# Antibody substitutions against a CipC-like antibiotic response protein

The target is the CipC-like antibiotic response protein from Dikarya: MAWGWEESEHAHREVYNGEQHHEGKFSHEFAAGAASFAAMKAYEDYERKEGKPVSHAFAKELIAGIVGGEVDKLAETKGMDWFDREKAHRHAKQNAEHMYEERYERRNY

The starting antibody Fv, numbered sequentially along each chain: VH: QITLKESGPTLVKPTQTLTLTCTFSGFSLSMYKLAASWIRQPPGKALEWLASIHASDKKHYNPSLKSRLTVTKDTSKNQVVLTMTNMDPVDTATYYCARSHVSAIDYWGQGTLVTVSS VL: DIQMTQSPSSLSTSVGDRVTITCRASQDFWNFVAWYQQKPGKAPKLLIYDNNKLQSGVASRFSGSGSGTDFTFTISSLQPEDVATYFCQQENLYVLTFGQGTKLEIK

Every structure and outcome here is predicted, and none is measured.

## Light-chain Asn92→Lys

Q: Is the predicted effect of light-chain Asn92→Lys on affinity enhancing, neutral or detrimental?

A: Enhancing, and this mutant becomes the current lead. In CDR-L3, asparagine makes no lasting contact with the target. The longer, positively charged lysine forms a salt bridge with target Glu29, which probably explains the gain.

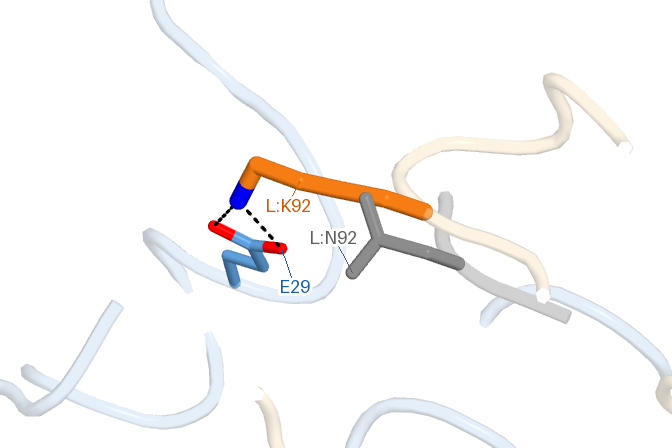
Light-chain Asn92→Lys near target Glu29, with the old side chain gray, the new one orange and the target residue blue. Here and below, any dashes link polar atoms that lie close in one sampled model; only those that persist from model to model count as bonds in the text.

## Light-chain Tyr94→Arg

Q: With light-chain Tyr94→Arg, would the binder be expected to hold the target more firmly?

A: No, far less firmly, so tyrosine stays. This CDR-L3 ring rests against target His28, Phe83 and Lys87 and hydrogen-bonds to both the backbone and side chain of Asp84. The mutant has no reliable modelled pose, so the loss of that fit is only an inference.

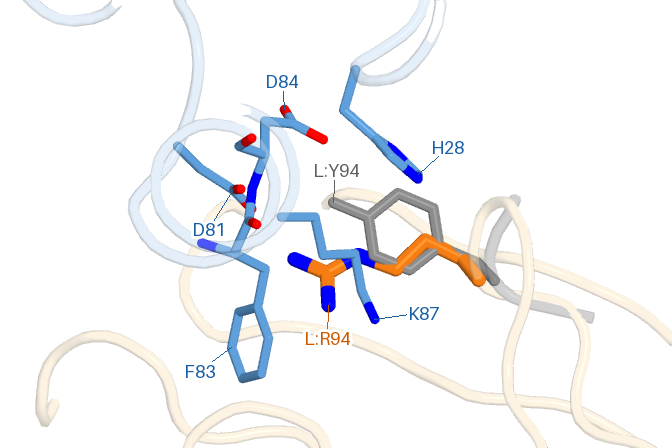
Light-chain Tyr94→Arg laid onto the earlier design's pose, with target His28, Phe83, Asp84 and Lys87.

## Light-chain Trp30→Tyr

Q: What does light-chain Trp30→Tyr do to predicted binding?

A: Nothing notable, and the current lead is unchanged. In CDR-L1, tryptophan lies against target Trp3 and Gln94, whereas tyrosine meets Ala2, Gln94 and Asn95. The two sets of contacts appear comparable in this setting.

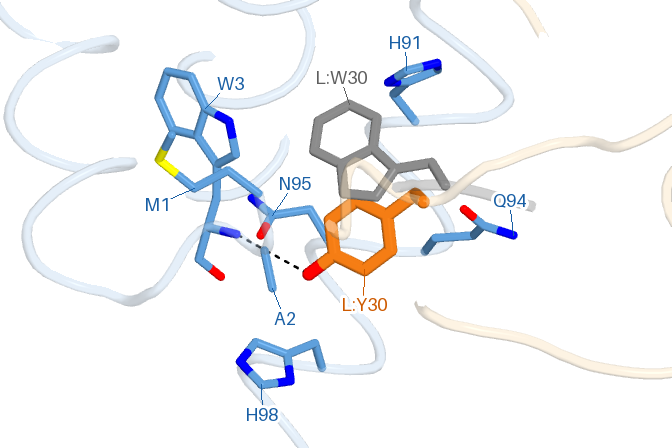
Light-chain Trp30→Tyr with target Ala2, Trp3, Gln94 and Asn95.

## Light-chain Phe32→Leu

Q: Does light-chain Phe32→Leu leave predicted binding intact?

A: No, it severely impairs modelled binding and is dropped. The CDR-L1 phenylalanine sits against Arg90 and His91 on a target helix. The leucine mutant cannot be placed on the target with confidence, which leaves the cause uncertain.

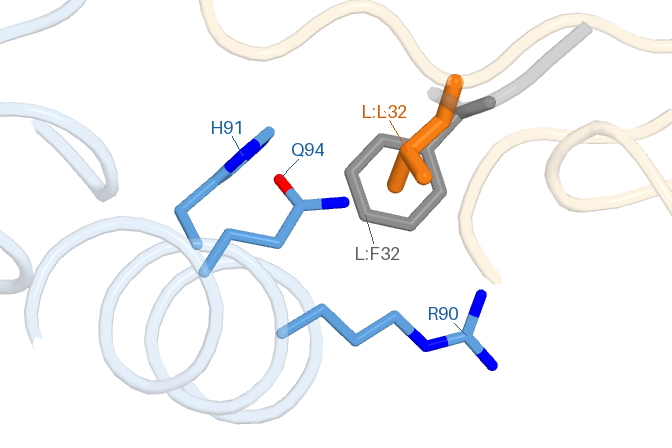
Light-chain Phe32→Leu with target Arg90, His91 and Gln94.

## Heavy-chain His101→Thr

Q: What would you predict for target engagement after heavy-chain His101→Thr?

A: Probably stronger engagement, and threonine joins light-chain Lys92 in the current lead. The CDR-H3 histidine only grazes target Trp82 and Phe83, and threonine only grazes Phe83. Next door, heavy-chain Val102 gains packing against target Phe83 and Lys87 while losing it at Arg90. The smaller residue may help indirectly by letting the loop settle differently.

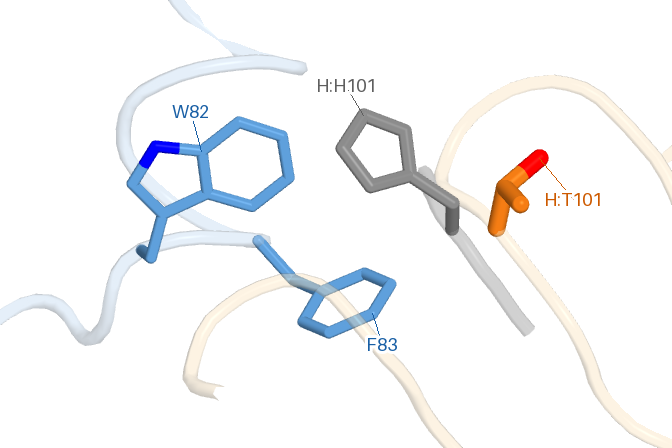
Heavy-chain His101→Thr with target Trp82 and Phe83.

## Light-chain Trp30→Phe

Q: Is light-chain Trp30→Phe enhancing, neutral or detrimental for computed affinity?

A: Neutral, so it is not carried forward. In the current lead, tryptophan contacts target Trp3, Glu29, His91 and Asn95. Phenylalanine keeps all of these except Glu29, suggesting that a smaller ring can do much the same job.

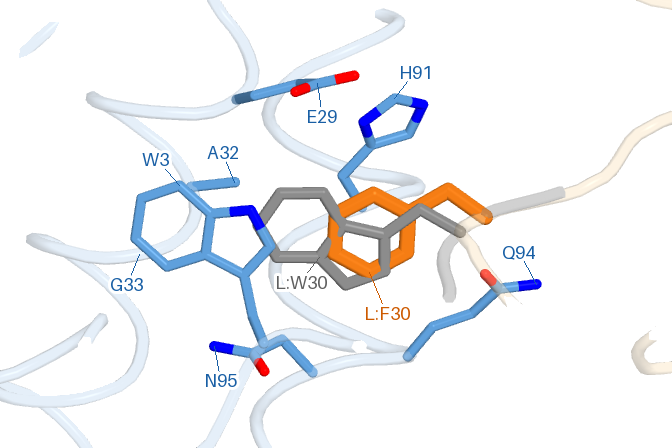
Light-chain Trp30→Phe with target Trp3, Glu29, His91 and Asn95.

## Light-chain Phe32→Tyr

Q: With light-chain Phe32→Tyr, would the modelled binder hold on more firmly?

A: No, about as firmly as before, and phenylalanine stays. Both rings lean on target Arg90. Tyrosine, which adds a hydroxyl, replaces packing against target Gln94 with a hydrogen bond, apparently an even trade.

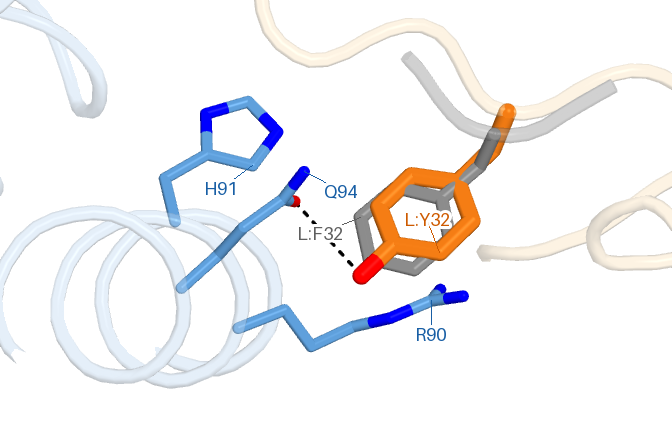
Light-chain Phe32→Tyr with target Arg90, His91 and Gln94.

## Light-chain Phe29→Val

Q: What does light-chain Phe29→Val do to predicted binding?

A: It weakens it, so the substitution is discarded. This CDR-L1 phenylalanine only brushes target Met1, and valine has no persistent contact. New interactions elsewhere, including a salt bridge from light-chain Glu91 to target Arg90, do not compensate. The contacts explain little here, though the large ring may support the loop's shape.

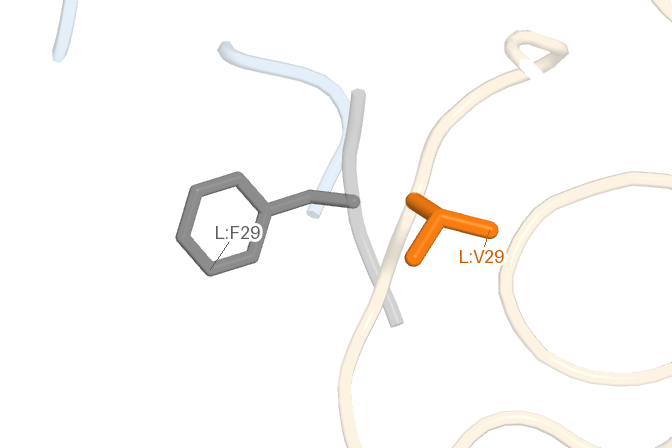
Light-chain Phe29→Val, with the old binder laid onto the new pose and no target residue near enough to draw.

## Light-chain Glu91→Asp

Q: Does light-chain Glu91→Asp leave computed binding intact?

A: Yes, essentially untouched, and the current lead stands. Either acid at this CDR-L3 position forms a salt bridge with target Lys87, so charge seems to matter more than length. Heavy-chain Val102 loses its backbone hydrogen bond to that lysine without evident cost.

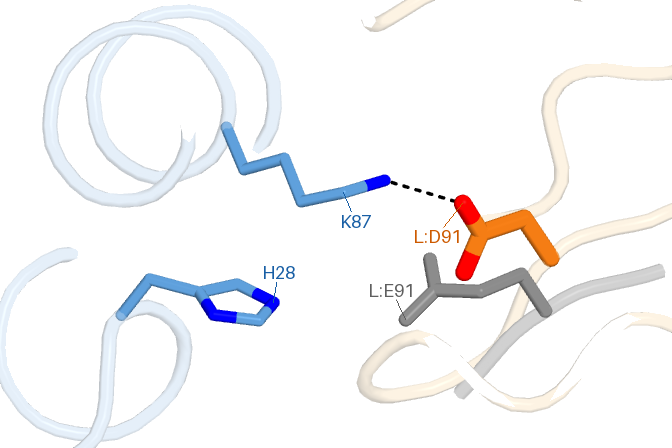
Light-chain Glu91→Asp with target His28 and Lys87.

## Light-chain Asp28→Leu

Q: What would you predict for target engagement after light-chain Asp28→Leu?

A: Probably no change, and aspartate is retained. Both residues merely skim target Met1 and Ala2. With so little contact, this CDR-L1 position seems to accept an acidic or a hydrophobic side chain equally.

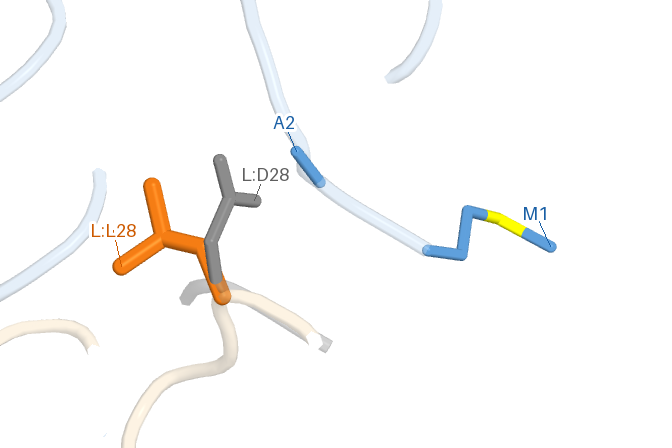
Light-chain Asp28→Leu with target Met1 and Ala2.

## Heavy-chain Tyr32→Gly

Q: Is the expected effect of heavy-chain Tyr32→Gly on affinity enhancing, neutral or detrimental?

A: Neutral, and the current lead keeps tyrosine. The CDR-H1 ring packs against target Trp82, while glycine makes only glancing contact with Trp82 and Phe83. Either the ring contributes little, or new packing between light-chain Phe29 and target Glu29 offsets its loss.

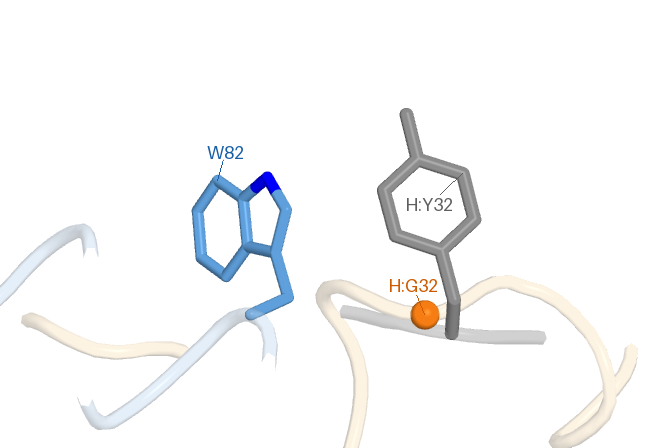
Heavy-chain Tyr32→Gly with target Trp82.

## Light-chain Phe32→Leu alongside heavy-chain Thr101

Q: If the current lead carried light-chain Phe32→Leu, would it be expected to hold on more firmly?

A: No, about as firmly, so phenylalanine remains. The ring lies against target Arg90 and Gln94, whereas leucine scarcely reaches Arg90. The same substitution was very costly before heavy-chain Thr101 was present. The contacts do not explain the difference, which could reflect the changed background or variability in the predictions.

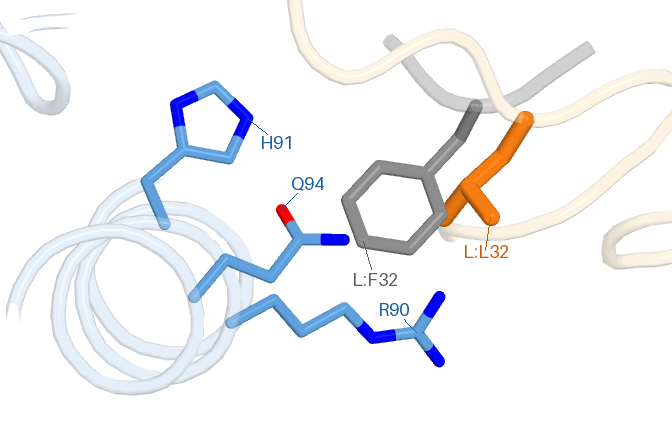
Light-chain Phe32→Leu beside target Arg90, His91 and Gln94.

## Light-chain Trp30→Tyr alongside heavy-chain Thr101

Q: What does light-chain Trp30→Tyr do to the current lead's predicted binding?

A: It strengthens it, and this mutant becomes the current lead. Tryptophan touches target Trp3, Glu29, His91 and Asn95, while tyrosine settles on His91 and Gln94, about one helical turn apart. Tyrosine may fit that surface better here, but its earlier neutral result suggests that any advantage depends on context.

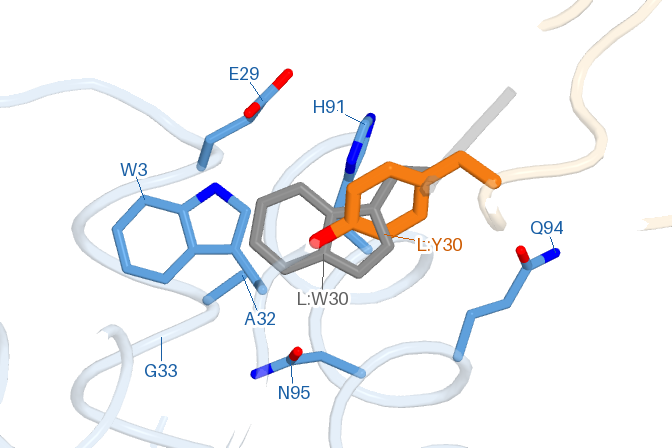
Light-chain Trp30→Tyr with target Trp3, Glu29, His91, Gln94 and Asn95.

## Heavy-chain Ser103→Gln

Q: Does heavy-chain Ser103→Gln leave predicted binding intact?

A: Yes, essentially unchanged, and serine stays. This CDR-H3 serine hydrogen-bonds to target Arg90, which glutamine hardly contacts. The bond may be dispensable, or added packing between heavy-chain Lys58 and target Asp84 may make up for it.

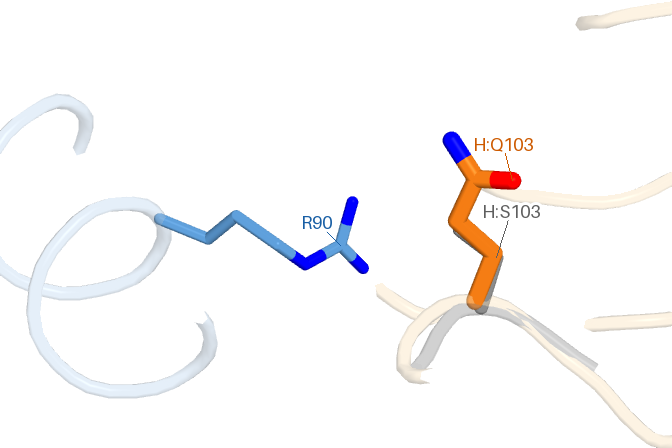
Heavy-chain Ser103→Gln with target Arg90.

## Light-chain Tyr94→Lys

Q: What would you predict for target engagement after light-chain Tyr94→Lys?

A: Probably weaker engagement, so the mutant is set aside. Lysine forms a salt bridge with target Asp84 but gives up tyrosine's hydrogen bonds there and its packing against His28, Phe83 and Lys87. New backbone hydrogen bonds appear elsewhere, but light-chain Lys92 loses its bridge to target Glu29. A complementary charge seems a poor replacement for the ring and its hydroxyl.

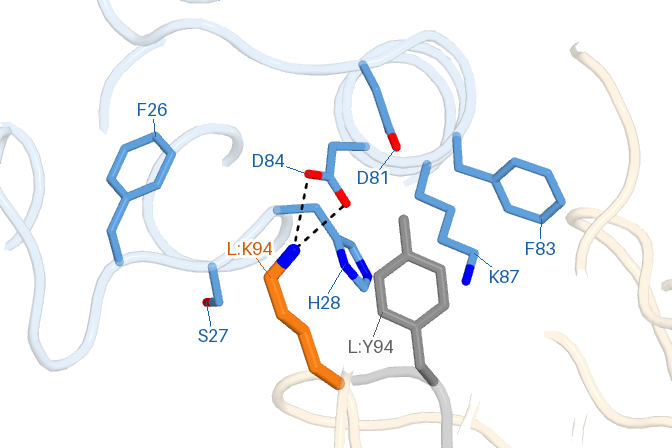
Light-chain Tyr94→Lys with target His28, Phe83, Asp84 and Lys87.

## Light-chain Tyr94→Gly

Q: Is light-chain Tyr94→Gly enhancing, neutral or detrimental for predicted affinity?

A: Strongly detrimental, and tyrosine is kept. Glycine loses the ring's packing and the hydrogen bonds to target Asp84, leaving only a faint touch on His28. The bridge from light-chain Lys92 to target Glu29 also disappears, suggesting that tyrosine helps position the surrounding loop.

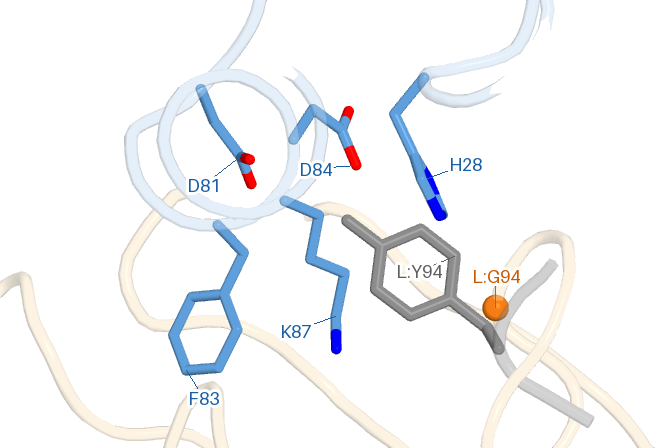
Light-chain Tyr94→Gly with target His28, Phe83, Asp84 and Lys87.

## Light-chain Leu93→Gly

Q: With light-chain Leu93→Gly, would the modelled binder hold on more firmly?

A: No, less firmly, so leucine stays. This CDR-L3 side chain rests against target Glu29, where glycine makes a backbone hydrogen bond instead. Although some contacts are gained elsewhere, light-chain Lys92 loses its salt bridge to that glutamate. Glycine's flexibility may unsettle the loop.

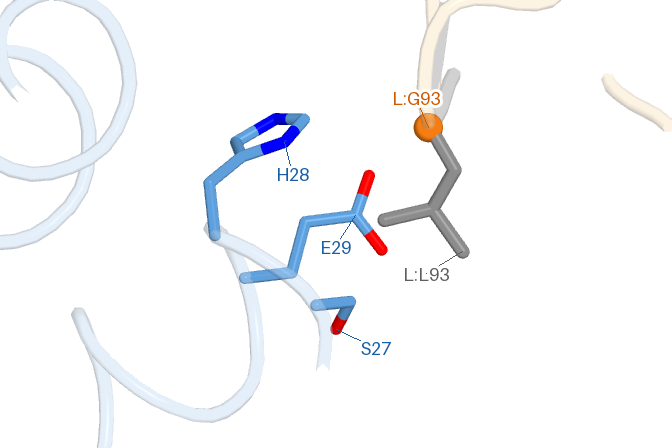
Light-chain Leu93→Gly with target Ser27, His28 and Glu29.

## Light-chain Trp30→Tyr and Asn92→Lys with heavy-chain His101→Thr

The best design overall carries these three substitutions: VH: QITLKESGPTLVKPTQTLTLTCTFSGFSLSMYKLAASWIRQPPGKALEWLASIHASDKKHYNPSLKSRLTVTKDTSKNQVVLTMTNMDPVDTATYYCARSTVSAIDYWGQGTLVTVSS VL: DIQMTQSPSSLSTSVGDRVTITCRASQDFYNFVAWYQQKPGKAPKLLIYDNNKLQSGVASRFSGSGSGTDFTFTISSLQPEDVATYFCQQEKLYVLTFGQGTKLEIK

It is predicted to bind far better than the starting design, and its interface is modelled with moderate confidence.

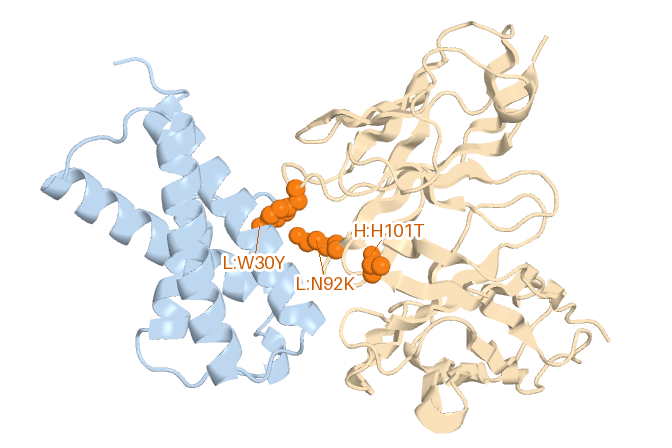
The whole final complex, with the target pale blue, the binder pale orange and side chains that differ from the start as orange spheres.

## What this target wants from a binder

The predictions most clearly favor tyrosine at light-chain 94, packing against target His28, Phe83 and Lys87 while hydrogen-bonding to Asp84. Beside it, they favor light-chain Lys92 and Leu93, which offer target Glu29 a positive charge and a surface to pack against.

In CDR-L1, they favor phenylalanine over valine at position 29 and, in the final background, tyrosine at 30. An aromatic ring is the safer choice at light-chain 32, against target Arg90, because leucine gives inconsistent results. At heavy-chain 101 they prefer threonine to histidine, perhaps because it helps neighboring Val102 lie along the target helix.

The final model also pairs light-chain Asp50 with target Arg90, heavy-chain Lys58 with target Asp84, and heavy-chain His54 and Ser56 with target Asp81, though no mutant tests these positions. Either acid serves at light-chain 91, opposite target Lys87. Light-chain 28 and heavy-chain 32 and 103 each tolerate the one substitution tried.

The predictions argue against arginine, lysine or glycine at light-chain 94 and glycine at light-chain 93. At these positions, even a new salt bridge or hydrogen bond does not appear to repay the loss of a well-packed side chain.